The target was a bacterial HIT domain-containing protein.

Target sequence: MSTPDFTLDPRLVKDTVPITSLKICQVLLMQDSSYPWLILVPNIPDLRDIDELNTAQRNQVMAEIDLASKALKTLFAPDKMNVANLGNIVEQLHIHIIARYKTDLAWPGPVWGKRPPVAYEAQALDALVEKLRTALTIA

Starting minibinder sequence: SPPLPKNAQFVYELIKTFVPSKEAIIRVLINRGLTEEEIRRVLTRAKASEERIEEIVEEVFRRLRQ

Predicted starting complex, target first:
Amino acid sequence: MSTPDFTLDPRLVKDTVPITSLKICQVLLMQDSSYPWLILVPNIPDLRDIDELNTAQRNQVMAEIDLASKALKTLFAPDKMNVANLGNIVEQLHIHIIARYKTDLAWPGPVWGKRPPVAYEAQALDALVEKLRTALTIA
Amino acid sequence: SPPLPKNAQFVYELIKTFVPSKEAIIRVLINRGLTEEEIRRVLTRAKASEERIEEIVEEVFRRLRQ
């Protein structure tokens, strides 16, 4: 008997583009050009909340949050990082990692509920994905 | 006009896309190691005023001398 399959929630698939996989998490880029915004999804079936990870899984997820945060700091030199788990709409466990500037649209509030997402231009998106993939592999 | 080198192109796209603070722009310019010519080209393409360009260039190289 194989382990249960993992399937990324269709709403995450719709709203993001894939960047890379780390040891435990998939790394996704939110399709909103207003903020440099990653989503980490532990590639473990049937998880909703952080406390459902066992100790080893939680330690690894935290290490990957750290890695992703440092990659965003290196690339974007933000004024602050935001790390959040919400999940009221998409219940599959996913962690937001967002680089914030004091000049960004939502500052000092959270990024949710300010305006509709703004699409990336195609060339900008391709360049960003490549830079992120490189930074997450090297860091 | 000629294409920007890759690191300069990335900084230009970052500024255009995310509209970072002046302080964040200075930090990115230092981190990516752009030359003064590259900095000026990036900021000109991003439509920064001449006054803002001079302020940023001065501050970048002031910090690099420390």

All structures and binding outcomes here were predicted in silico, not measured, with variants judged by a model's score for the interface.

The first variant carried A24L in helix 2 of the binder, where Ala24 lay against the target's Tyr101. It was far inferior to the starting design by the score. The model could not place it reliably; a branched, wholly nonpolar side chain may have fitted poorly between the target's Tyr101 and Asp79.

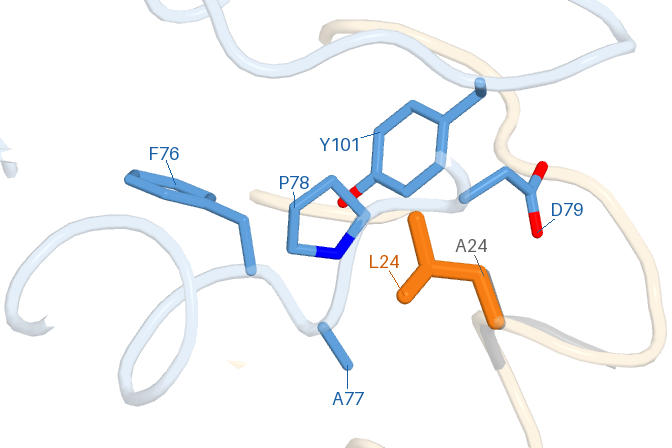
A24L overlaid on the earlier design's pose, with the old side chain gray, the new one orange, and target residues including Asp79 and Tyr101 blue. Dashes in these pictures mark polar contacts in a single prediction; only those that persist from model to model count as bonds in the text.

In helix 1, L14H replaced a leucine that touched the target's Phe76. The modelled interface deteriorated sharply. No dependable binding mode remained, plausibly because a polar imidazole was a poor partner for the phenyl ring.

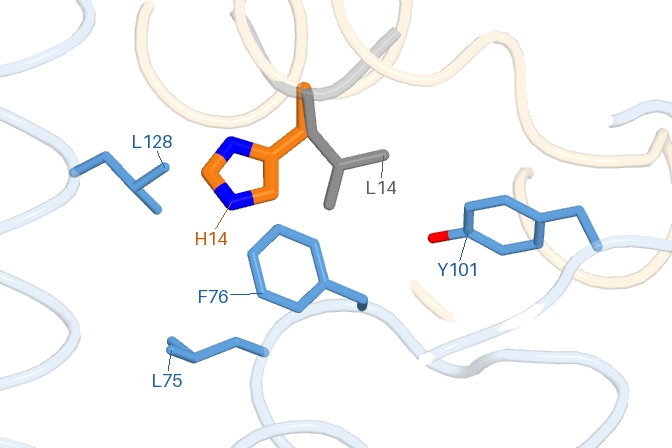
L14H beside target residues Leu75, Phe76, Tyr101 and Leu128.

K16R altered the helix 1 lysine that formed a salt bridge with the target's Glu121. The predicted effect was neutral, and the mutation was not retained. Arg16 preserved the bridge, suggesting that either positive side chain served. Elsewhere, binder Glu13 and Phe18 gained contacts with target Ala124 and Ser34, respectively, while binder Ser21 lost its hydrogen bond to target Asp79 and binder Val28 its contact with target Ala77.

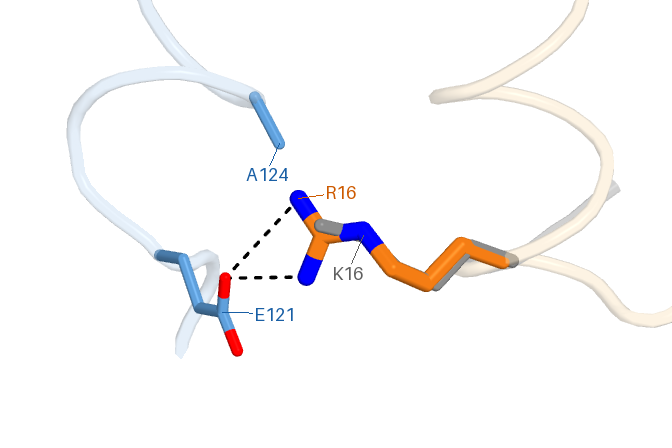
K16R with the target's Glu121 and Ala124.

Binder Phe18, in helix 1, sat among the target's Ser33, Tyr35, Pro36, Phe76, Tyr101 and Tyr120. Mutation F18N had a strongly negative predicted effect. The binder's position became uncertain, probably because a small amide could not fill this largely aromatic pocket.

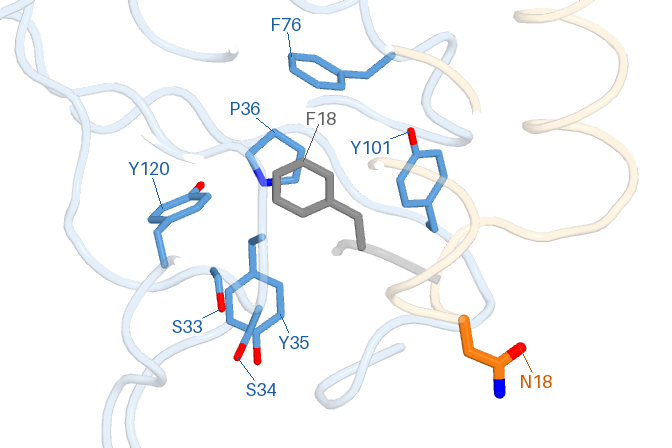
F18N superimposed on the earlier pose, among target residues including Tyr35, Phe76, Tyr101 and Tyr120.

P20F changed a proline that rested on the target's Tyr101 from the loop between binder helices 1 and 2. By the score, this variant was much inferior to the running best. It gave no convincing complex. Proline restricts the backbone, so its loss may have loosened the turn, or the phenyl ring may have lacked room.

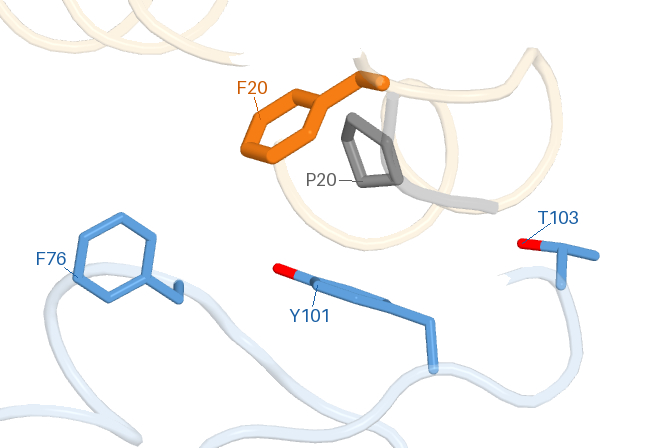
P20F near target Phe76, Tyr101 and Thr103.

A24Y put an aromatic ring in place of the binder alanine next to the target's Tyr101. A large deterioration of the modelled interface followed. The new contacts could not be assigned, but a rigid ring, like the branched leucine, may have been hard to accommodate close to the helix.

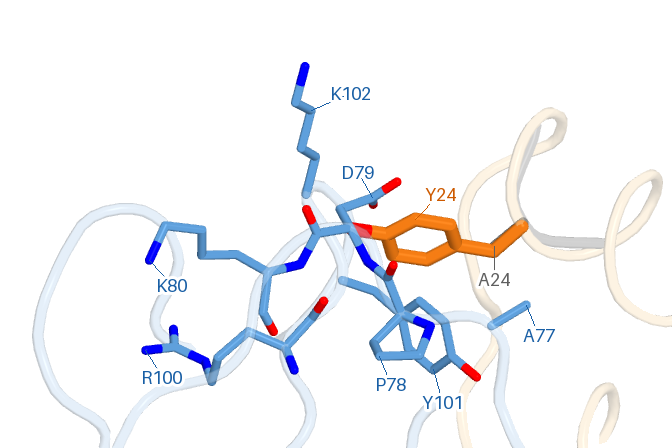
A24Y laid onto the earlier pose, with target residues including Pro78, Asp79 and Tyr101.

With F18I, the binder ring enclosed by target residues such as Tyr35, Phe76 and Tyr120 gave way to an aliphatic side chain. The variant scored as far inferior. Its docking was unresolved, suggesting that hydrophobicity alone could not replace the reach and flat face of phenylalanine.

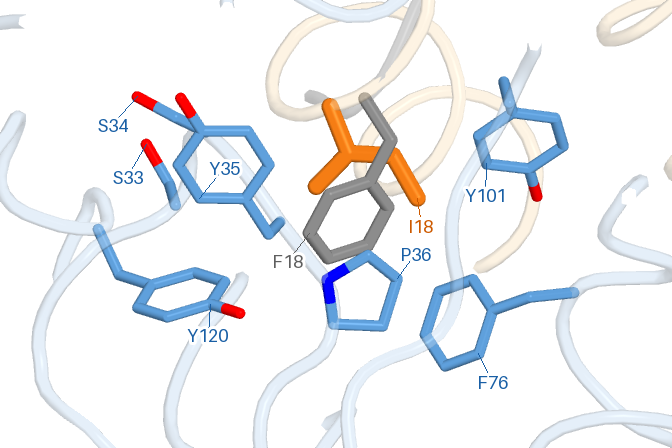
F18I amid the target's Tyr35, Pro36, Phe76, Tyr101 and Tyr120.

F18Q offered glutamine to the same pocket in place of the binder's phenylalanine. The predicted effect was again severely negative. No trustworthy placement emerged; although longer than asparagine, glutamine presumably still put a polar amide where a ring was preferred.

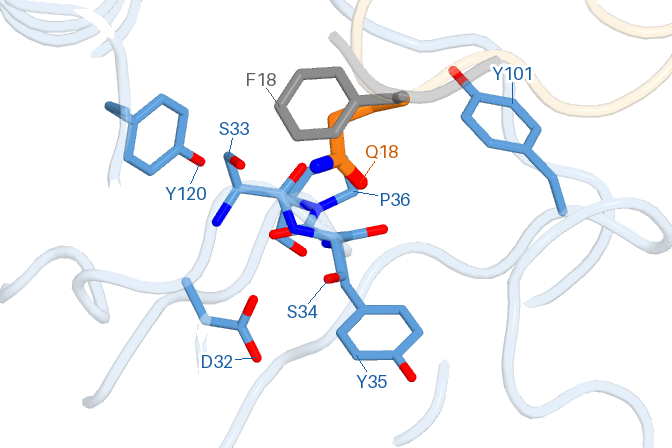
F18Q on the earlier design's pose, with target residues including Ser33, Tyr35, Tyr101 and Tyr120.

E13D shortened a helix 1 glutamate that only grazed the target's Ala124. The score was essentially unchanged, and the starting design remained the running best. Asp13 made no persistent target contact, and binder Thr17 lost its packing against target Ser33. The position appeared peripheral enough to tolerate either acid.

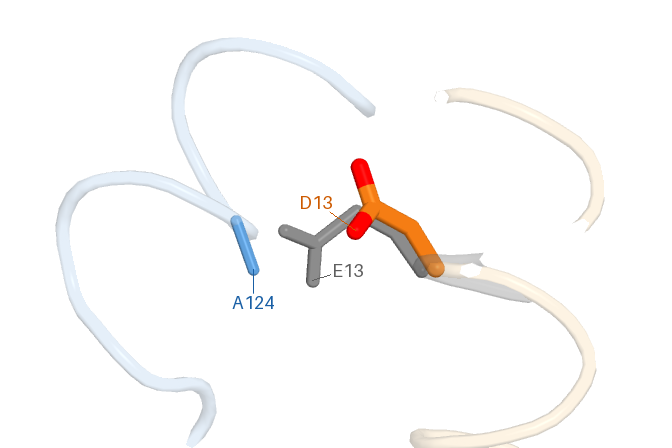
E13D and the target's Ala124.

Binder Thr17, which met the target's Ser33 and Tyr120 from helix 1, was mutated in T17N. The modelled interface deteriorated. The binder could not be positioned with confidence, perhaps because asparagine lacked the methyl group that threonine could present to Tyr120.

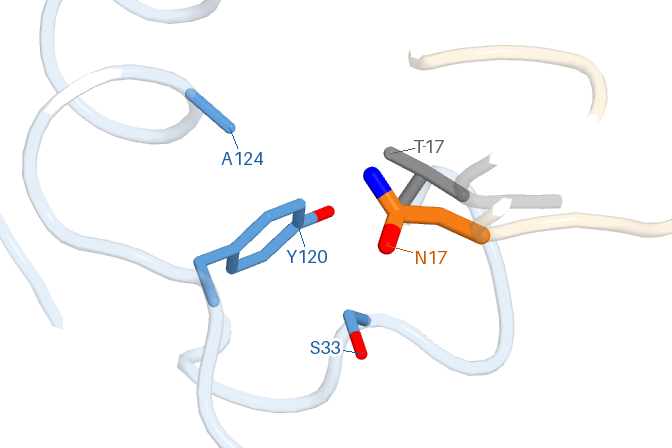
T17N alongside target Ser33, Tyr120 and Ala124.

L14R introduced a positive charge where the binder's leucine contacted the target's Phe76. Relative to the running best, the predicted effect was strongly negative. The model settled on no clear arrangement. As with histidine, the likely cost was burial of a polar group against a nonpolar surface.

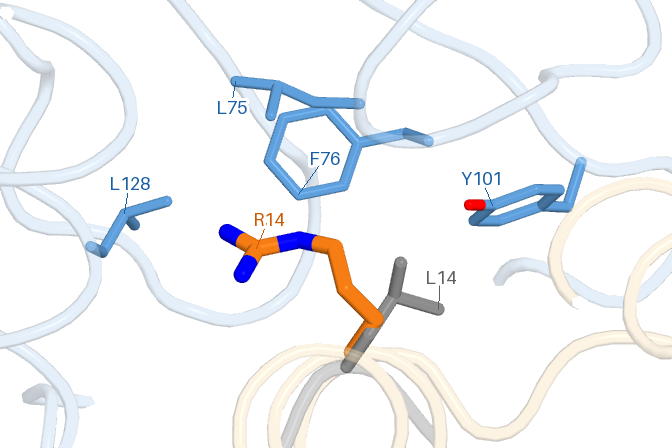
L14R overlaid on the earlier pose, near target Leu75, Phe76, Tyr101 and Leu128.

F10I removed a helix 1 ring that packed against the target's Leu75, Phe76 and Lys131. This variant proved greatly inferior by the score. Its bound geometry was uncertain; the shorter, β-branched isoleucine may have been unable to span that patch.

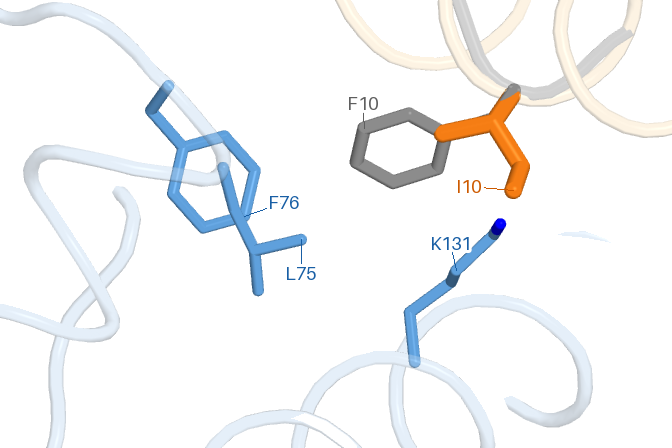
F10I placed on the earlier pose, with the target's Leu75, Phe76 and Lys131.

In helix 2, V28Y enlarged a valine lying against the target's Phe76 and Ala77. The modelled interface deteriorated severely. No reliable complex was obtained, possibly because tyrosine crowded a space sized for valine.

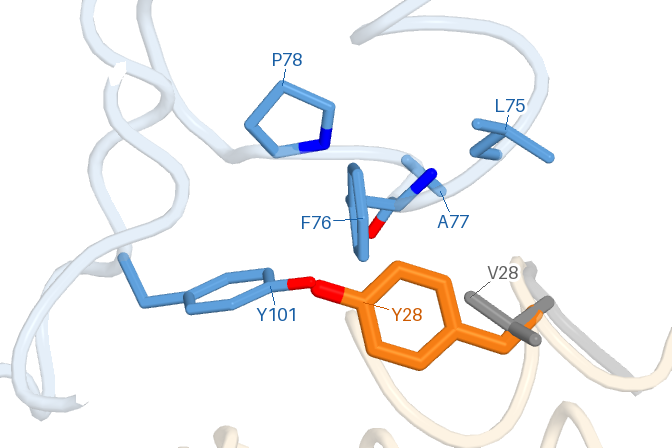
V28Y superimposed on the earlier pose, beside target residues including Phe76, Ala77 and Pro78.

R32Q substituted a neutral amide for a helix 2 arginine that lay near the target's Lys131. The variant was far superior by the score and became the running best. Gln32 hydrogen-bonded to that lysine, so the gain probably came from exchanging repulsion between like charges for a favorable polar contact. Binder Glu13 also came to pack against target Gln123, Ala124 and Ala127. Meanwhile, hydrogen bonds were lost from binder Ser21 to target Asp79 and Thr103, and from binder Arg27 to the backbone of target Ala77.

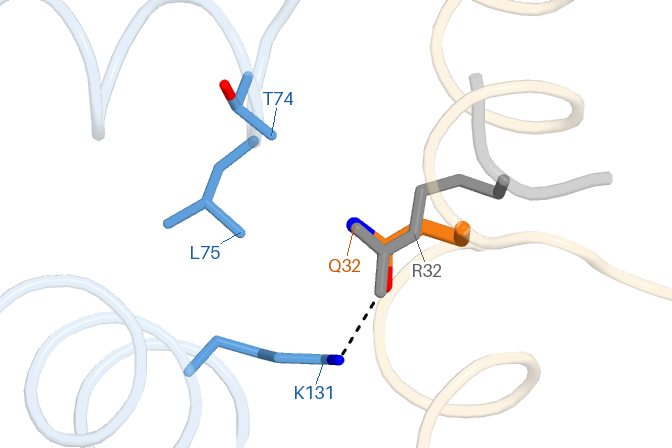
R32Q with target residues Thr74, Leu75 and Lys131.

On the R32Q background, A24R replaced the binder alanine touching the target's Tyr101 with a long, charged side chain. The predicted effect was positive, and the mutation was carried forward. Arg24 packed against the target's Pro78, Asp79 and Tyr101, hydrogen-bonded to the backbone of Ala77 and Pro78, and formed a salt bridge with Asp79. Size alone therefore seemed not to explain the leucine and tyrosine results: a flexible, unbranched chain could apparently pass Tyr101 and deliver its charge to complementary partners.

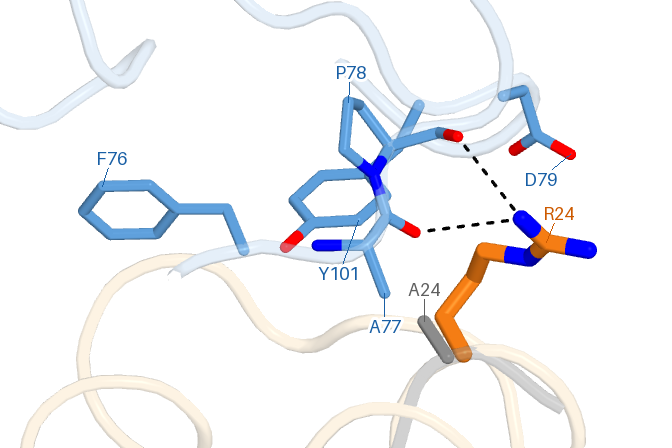
A24R beside the target's Ala77, Pro78, Asp79 and Tyr101.

L14V, added to A24R/R32Q, trimmed the binder leucine that contacted the target's Phe76. The modelled interface improved, making this variant the running best. Val14 touched the same phenylalanine, so the contacts did not explain the gain. Unlike histidine and arginine, valine kept the site nonpolar, and its smaller volume may have eased the fit.

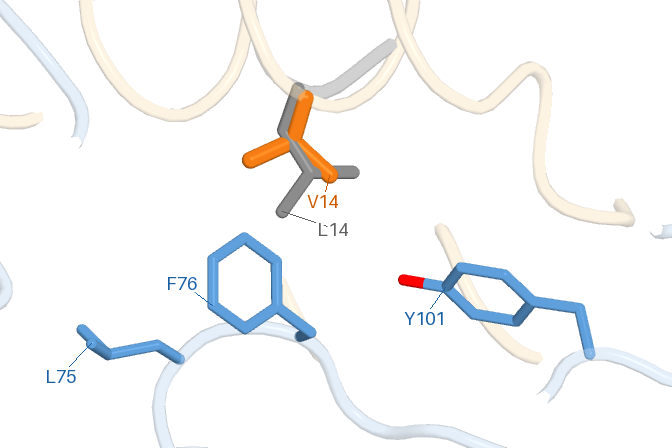
L14V near target Leu75, Phe76 and Tyr101.

F10Y added a hydroxyl to binder Phe10, which in the running best lay against the target's Leu75, Phe76, Leu128 and Lys131. The variant was inferior by the score and was set aside. Tyr10 hydrogen-bonded to the backbone of target Leu75 and retained the other contacts except that with Phe76. The new bond may not have repaid the lost packing and the cost of desolvating the hydroxyl.

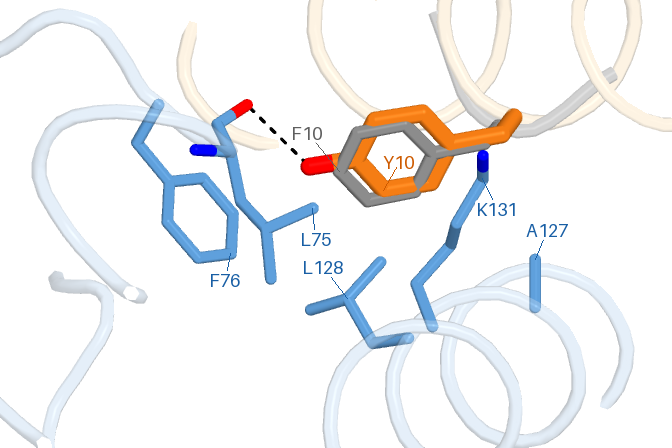
F10Y among target residues including Leu75, Phe76, Leu128 and Lys131.

The best design overall was L14V/A24R/R32Q, which was far superior to the start by the score and had a confidently predicted interface.

Final sequence: SPPLPKNAQFVYEVIKTFVPSKERIIRVLINQGLTEEEIRRVLTRAKASEERIEEIVEEVFRRLRQ

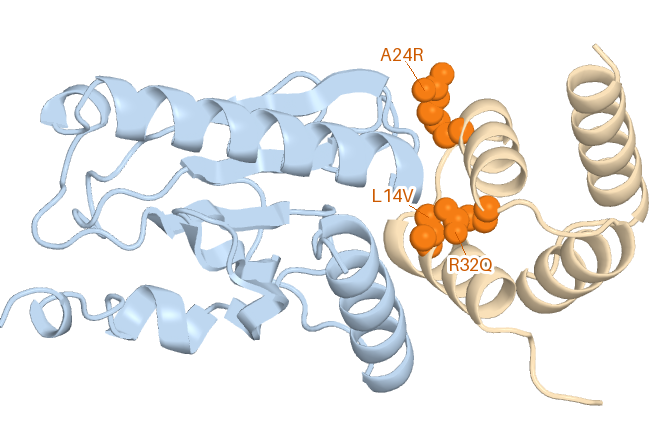
The whole final complex, with the target pale blue, the binder pale orange and the side chains changed by L14V/A24R/R32Q as orange spheres.

Taken together, the predictions favored a binder with a closely fitted nonpolar core around the target's Phe76. On the binder, this meant phenylalanine at position 18 for the aromatic pocket, phenylalanine at 10 for the patch around target Leu75, and compact aliphatic residues at 14 and 28, with valine the best tried at both. Binder Thr17 and Pro20, lying against target Tyr120 and Tyr101 respectively, were each preferred to the one alternative tested.

Around that core, the predictions favored complementary polar groups: arginine at binder position 24 to engage target Asp79 and the adjacent backbone, and neutral glutamine at 32 to pair with target Lys131. Binder position 16 accepted lysine or arginine opposite target Glu121, and position 13 accepted either acid in the starting design. The changes to avoid in the binder, by these predictions, were polar residues at 14 or 18, isoleucine at 10 or 18, a ring hydroxyl at 10, aromatic bulk at 20, 24 or 28, leucine at 24, and a positive charge at 32.